Researcher: The target is a glyoxalase from an unclassified Microbulbifer.

Target sequence: MQILLNIDVDDLSRGSNFYCDAFGLHEGRRLGTDVVEILGGSIPIFLKQRDPGAWPINSKKNINSYDRHWTPVHMDVVVEELLLAIERVVDTGGQMNGNIQKRKWGIKASLSDPFGNSYYLMQFNKGGSAAADL

Starting minibinder: PRRYIADARDQAGTRYTIRFEVDGEPSRIEIERARVTVTRHPSPGRREPMSAVIAALAHRDDAGRLRIAVIAEDPDGENRFVHGVARELN

The effects described here come from predicted structures, with no binding measurements behind them.

The first step makes the replacements E78H, N79S and F81L in the binder's sixth strand. What happens?

Modeller: They are predicted to be very damaging, leaving no reliable pose, so the starting design remains the incumbent. Binder F81 rests against target I86, E87 and M96, and N79 hydrogen-bonds to target N99 and I100, while E78 only grazes N99. Smaller side chains may leave this surface poorly filled, though no single replacement can be blamed.

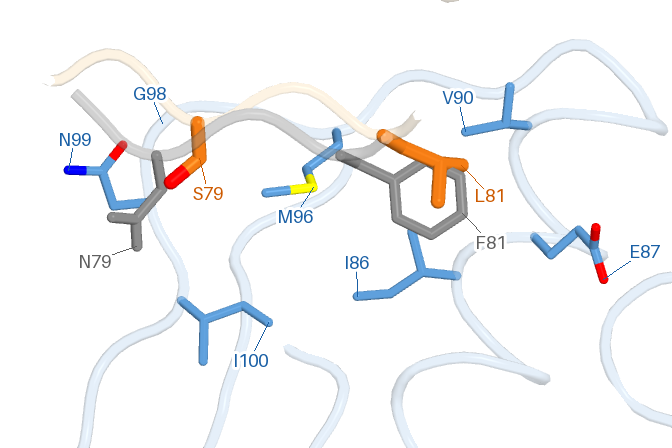
F81L and N79S near target I86, E87, M96, N99 and I100, with old side chains gray, new ones orange and target residues blue. Dashes in these pictures mark polar contacts in a single prediction; only those that persist from model to model count as bonds in the text.

Researcher: What about D7E, in the first strand?

Modeller: It comes out ahead in the prediction and becomes the incumbent. Neither side chain holds a steady contact with the target, and binder Q11 loses its packing on target V90, so the contacts don't explain the gain.

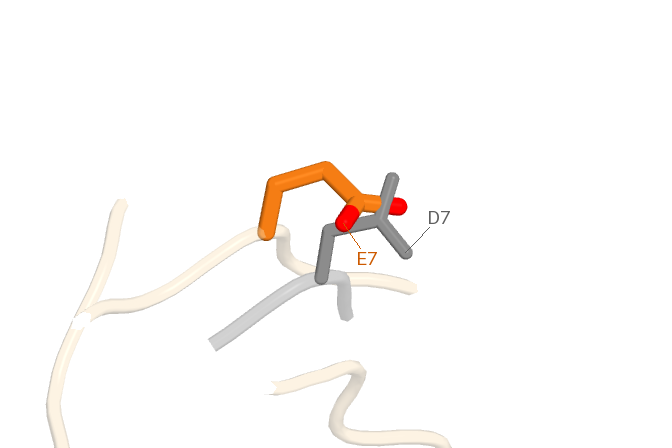
D7E, with no target residue near enough to draw.

Researcher: And L57H, in the fourth strand?

Modeller: That is expected to reduce affinity sharply, and it is dropped. The leucine lies against L83 and L84 on the target's helix, and with histidine there is no dependable pose. In this design, a more polar side chain may be unable to make up for that hydrophobic packing.

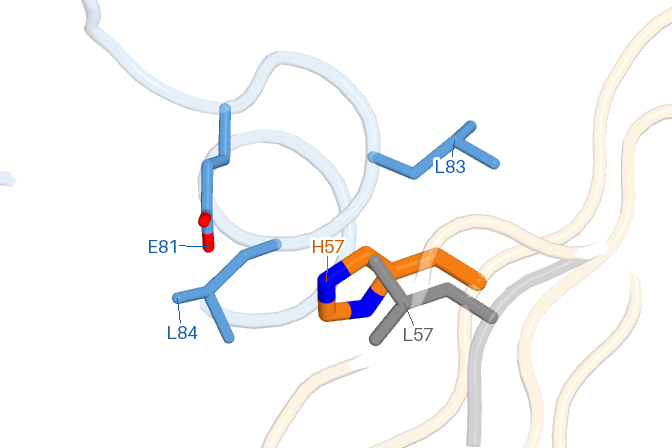
L57H beside target E81, L83 and L84.

Researcher: How do I54F, H59R and R67Y fare together?

Modeller: They fall far behind in the prediction, with no trustworthy pose, and the incumbent stays. Binder I54 has no steady contact, but H59 touches target L84 and hydrogen-bonds to E87, and R67 forms salt bridges with target E87 and D91. Tyrosine cannot supply that charge, which may be part of the cost.

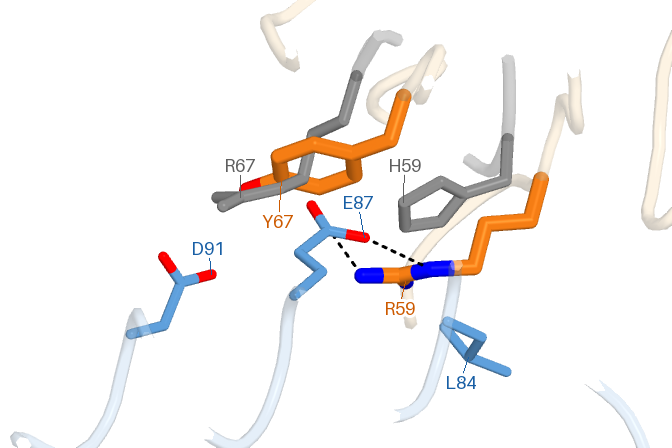
H59R and R67Y with target L84, E87 and D91.

Researcher: Next come Q11N, in a loop, and N79L and H83R, in the sixth strand.

Modeller: These are expected to enhance affinity, and all are carried forward. Binder N11 keeps the glutamine's hydrogen bond to the backbone of target M96 and also reaches that of G98. L79 gives up the asparagine's bond to target N99, but pairs backbone to backbone with I100 and packs against I100 and K102. At binder position 83, histidine's hydrogen bond to target E87 gives way to arginine's salt bridge with D91 and contact with V90.

Elsewhere, binder E73 pairs with target K102, binder R33 no longer sits near that like charge, and F81 reaches target L83, although H59 loses its contacts. Better charge matching and strand pairing plausibly contribute, but the credit belongs to the set.

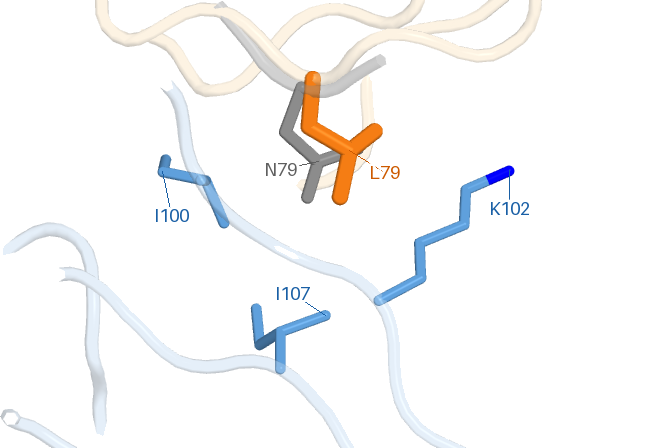
N79L near target I100, K102 and I107, with the old binder laid onto the new pose.

Researcher: What do R80Q and R83Y do to that design?

Modeller: They are expected to hurt badly and are discarded, since the binder has no well-defined placement. Binder R80 lies against target N99, and R83 touches V90 and pairs with D91. Both replacements remove a positive charge, and losing the salt bridge is a plausible cause, though it isn't isolated.

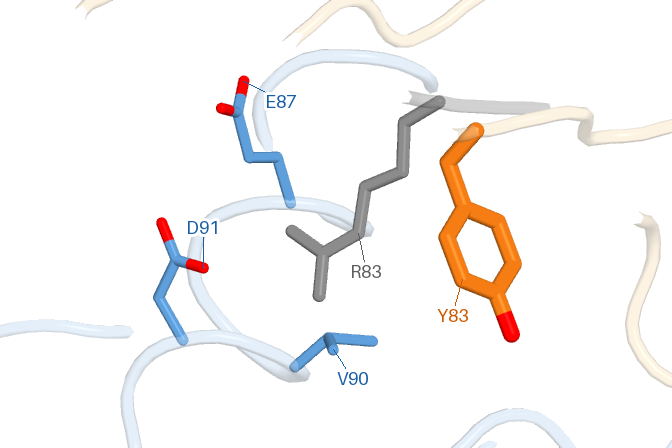
R83Y facing target E87, V90 and D91.

Researcher: Suppose L57H is combined with R80Y.

Modeller: The pair is predicted to be advantageous and makes the new incumbent. Binder H57 keeps the leucine's packing on target L83 and L84, and now also touches and hydrogen-bonds to E87. Y80 rests on target N99, as the arginine did. Binder N11 gains packing on target M96, and A69 on E87.

Histidine seems to suit this boundary between leucines and an acid, offering both a flat ring and a hydrogen-bond donor. Yet alone it came out far behind in step three, so its value apparently depends on R80Y, the step five replacements, or both.

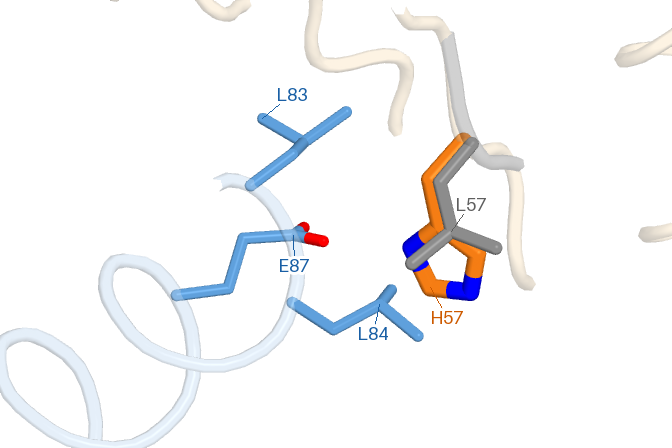
L57H against target L83, L84 and E87.

Researcher: And the neighbouring A56V?

Modeller: It is predicted to be harmless but brings no gain, so alanine stays. Either side chain only brushes target L83, and the added bulk finds nothing more to grip.

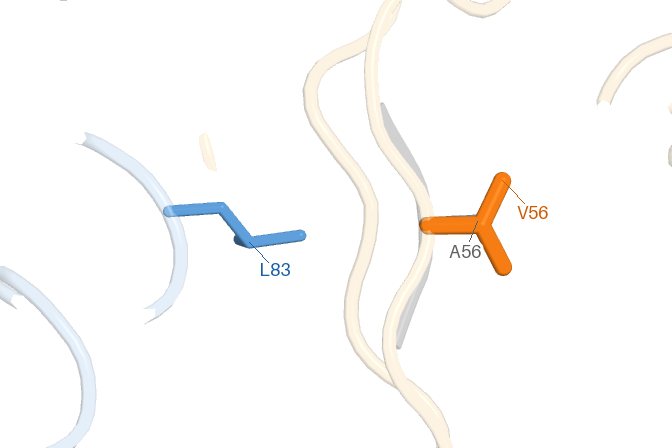
A56V near target L83.

Researcher: How about R28S in the first helix, with A69T and E73A in the fifth strand?

Modeller: That set comes out behind in the prediction and isn't kept. Binder position 28 has no steady contact either way. T69 packs on target L83 and hydrogen-bonds to E87, which the alanine merely touched. However, A73 cannot form the salt bridge with target K102, and binder G77 and L79 lose hold of that lysine too. Those losses may outweigh the threonine's new contacts.

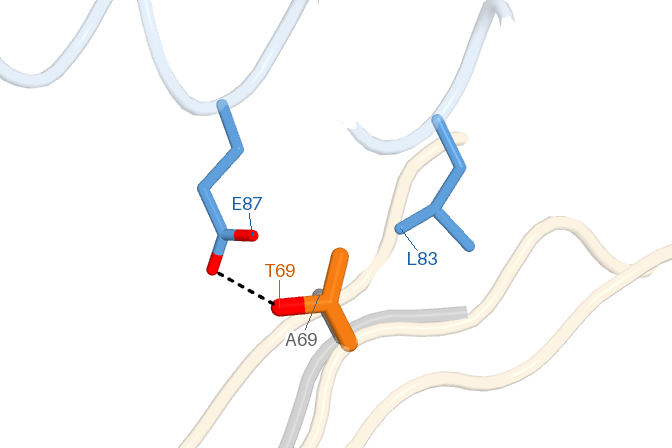
A69T with target L83 and E87.

Researcher: What does L79R do by itself?

Modeller: It is predicted to be very harmful, so leucine stays. The arginine retains the backbone pairing with target I100 and the packing on I100 and K102, but puts a positive charge beside that lysine. Binder E73 and G77 lose their bonds to K102, and H57 slips off target L83. Repulsion is the likely reason, and a new hydrogen bond from binder E78 to target N99 doesn't compensate.

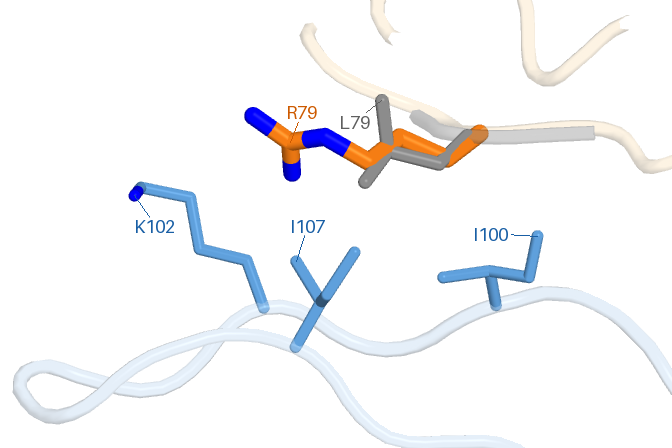
L79R beside target I100, K102 and I107.

Researcher: Now take N11L, R28L and L79V.

Modeller: Together they are expected to reduce affinity, and the incumbent holds. Binder L11 touches target M96 and G98, but its side chain cannot hydrogen-bond to their backbone. Position 28 still has no steady contact, and V79 keeps the leucine's partners. Binder G77 loses its bond to target K102 and Y80 leaves N99, which E78 now bonds to instead. The missing bonds at position 11 may matter, as may valine's shorter reach.

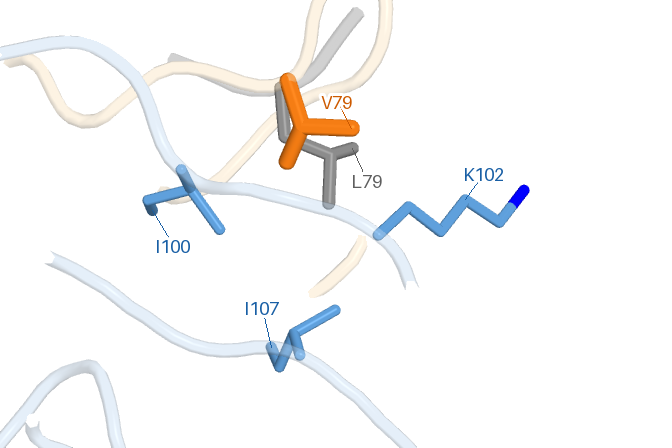
L79V with target I100, K102 and I107.

Researcher: What is the effect of A55R with F81M?

Modeller: They are expected to hurt, and neither is adopted. Binder R55 keeps the alanine's contact with target L83 and adds a salt bridge to target E81, while binder R83 gains one to E87. Binder M81 touches target L83, I86, E87 and M96, just as the phenylalanine does. But binder H57 loses its packing on L83 and its hydrogen bond to E87. The arginine may crowd it, or flexible methionine may fill the site less well than a rigid ring.

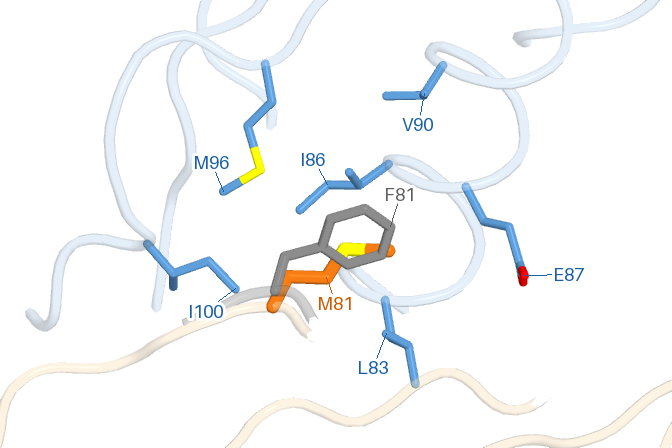
F81M among target L83, I86, E87, V90, M96 and I100.

Researcher: And A56S?

Modeller: The prediction is essentially unchanged, and alanine is retained. Serine, like alanine and valine, only skims target L83, so polarity seems to count for little here.

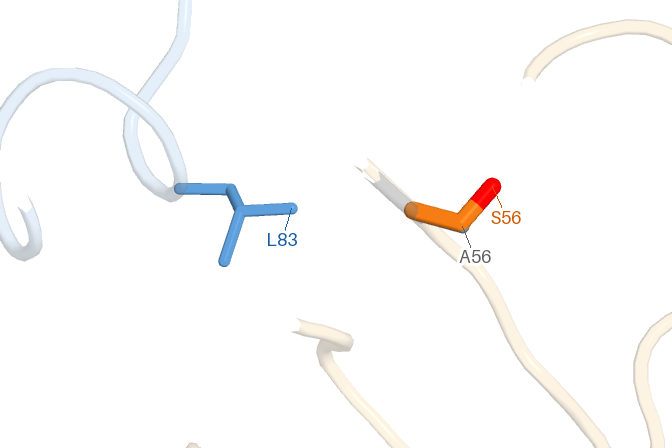
A56S near target L83.

Researcher: What if N11L is paired with I71M, in the fifth strand?

Modeller: The combination is predicted to be harmful and is set aside. Binder L11 again trades hydrogen bonds for packing on target M96 and G98. M71 extends beyond the isoleucine's partners, target L83 and I100, to L82 and I107. Meanwhile binder L79 loses its backbone pairing with I100, and H57 its contact with L83. The longer side chain may push its neighbours off the target, though N11L could also account for the decline.

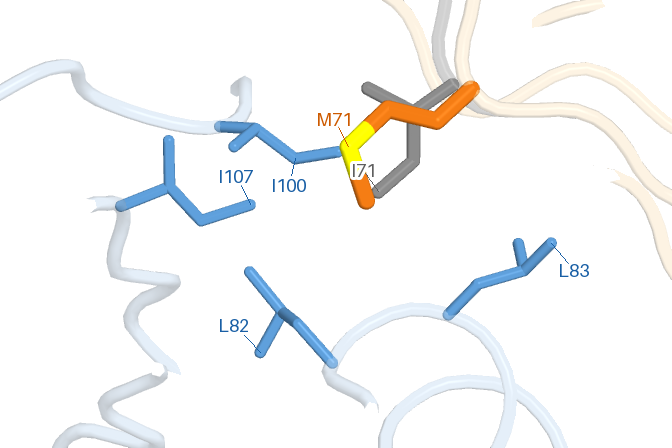
I71M among target L82, L83, I100 and I107.

Researcher: How do H57S and L79N compare with the incumbent?

Modeller: They come out far behind in the prediction, with no credible pose, and aren't kept. Serine is probably too short to span target L83, L84 and E87 as histidine does. Asparagine restores the starting residue at binder position 79, but offers less hydrophobic surface to target I100 and K102. Either could contribute.

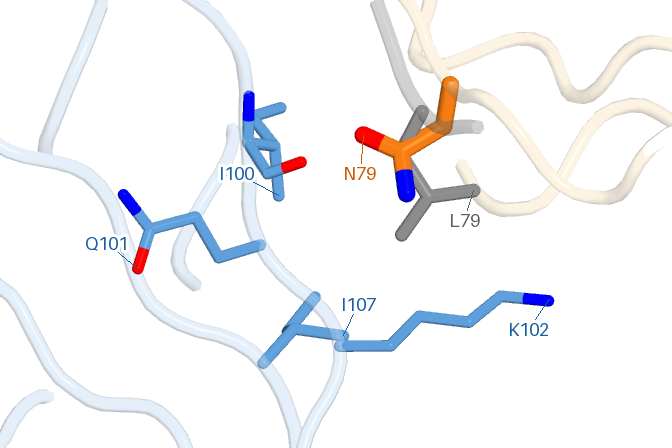
L79N near target I100, Q101, K102 and I107, with the variant laid onto the earlier design's pose.

Researcher: And I71Y alone?

Modeller: It is predicted to be severely damaging, so isoleucine stays. I71 sits against target L83 and I100, and the tyrosine variant cannot be placed with any certainty. A bulky ring with a polar tip probably doesn't fit that hydrophobic space.

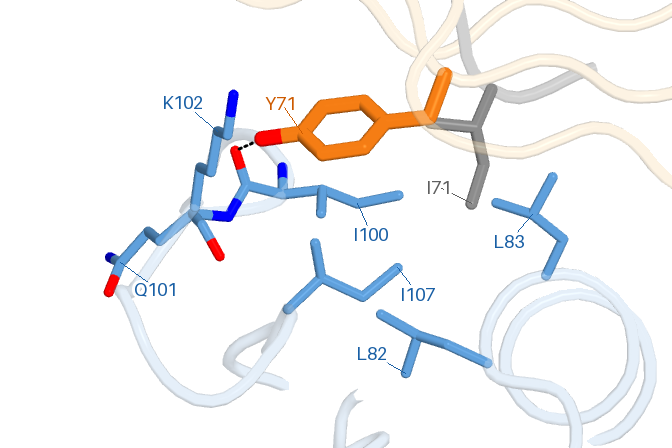
I71Y with target L82, L83, I100, Q101, K102 and I107.

Researcher: Which design is best overall?

Modeller: The one from step seven, carrying D7E, Q11N, L57H, N79L, R80Y and H83R. It comes out far ahead of the start in the prediction, with a confidently modelled interface.

Final sequence: PRRYIAEARDNAGTRYTIRFEVDGEPSRIEIERARVTVTRHPSPGRREPMSAVIAAHAHRDDAGRLRIAVIAEDPDGELYFVRGVARELN

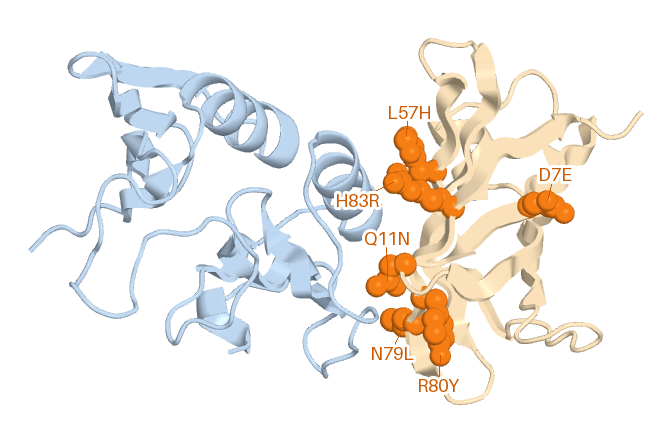
The final complex, with the target pale blue, the binder pale orange and side chains that differ from the start as orange spheres.

Researcher: What does this target want from a binder?

Modeller: The predictions favor close hydrophobic packing around target L83, I86, M96 and I100, supplied by binder A55, I71, L79 and F81, with L79 also pairing backbones with I100. Around this they favor matched polar partners: binder E73 for target K102, R83 for D91, and N11 for the backbone of M96 and G98. In the final setting, binder H57 links the target's leucines to E87, and Y80 covers target N99. Much of this support comes from combined replacements, so individual contributions are uncertain.

Binder position 56 tolerates the small side chains tried. The clearest things to avoid are a positive charge at binder position 79 and a large aromatic at 71. Extra contacts are not in themselves predicted to be helpful when existing ones are lost along the way.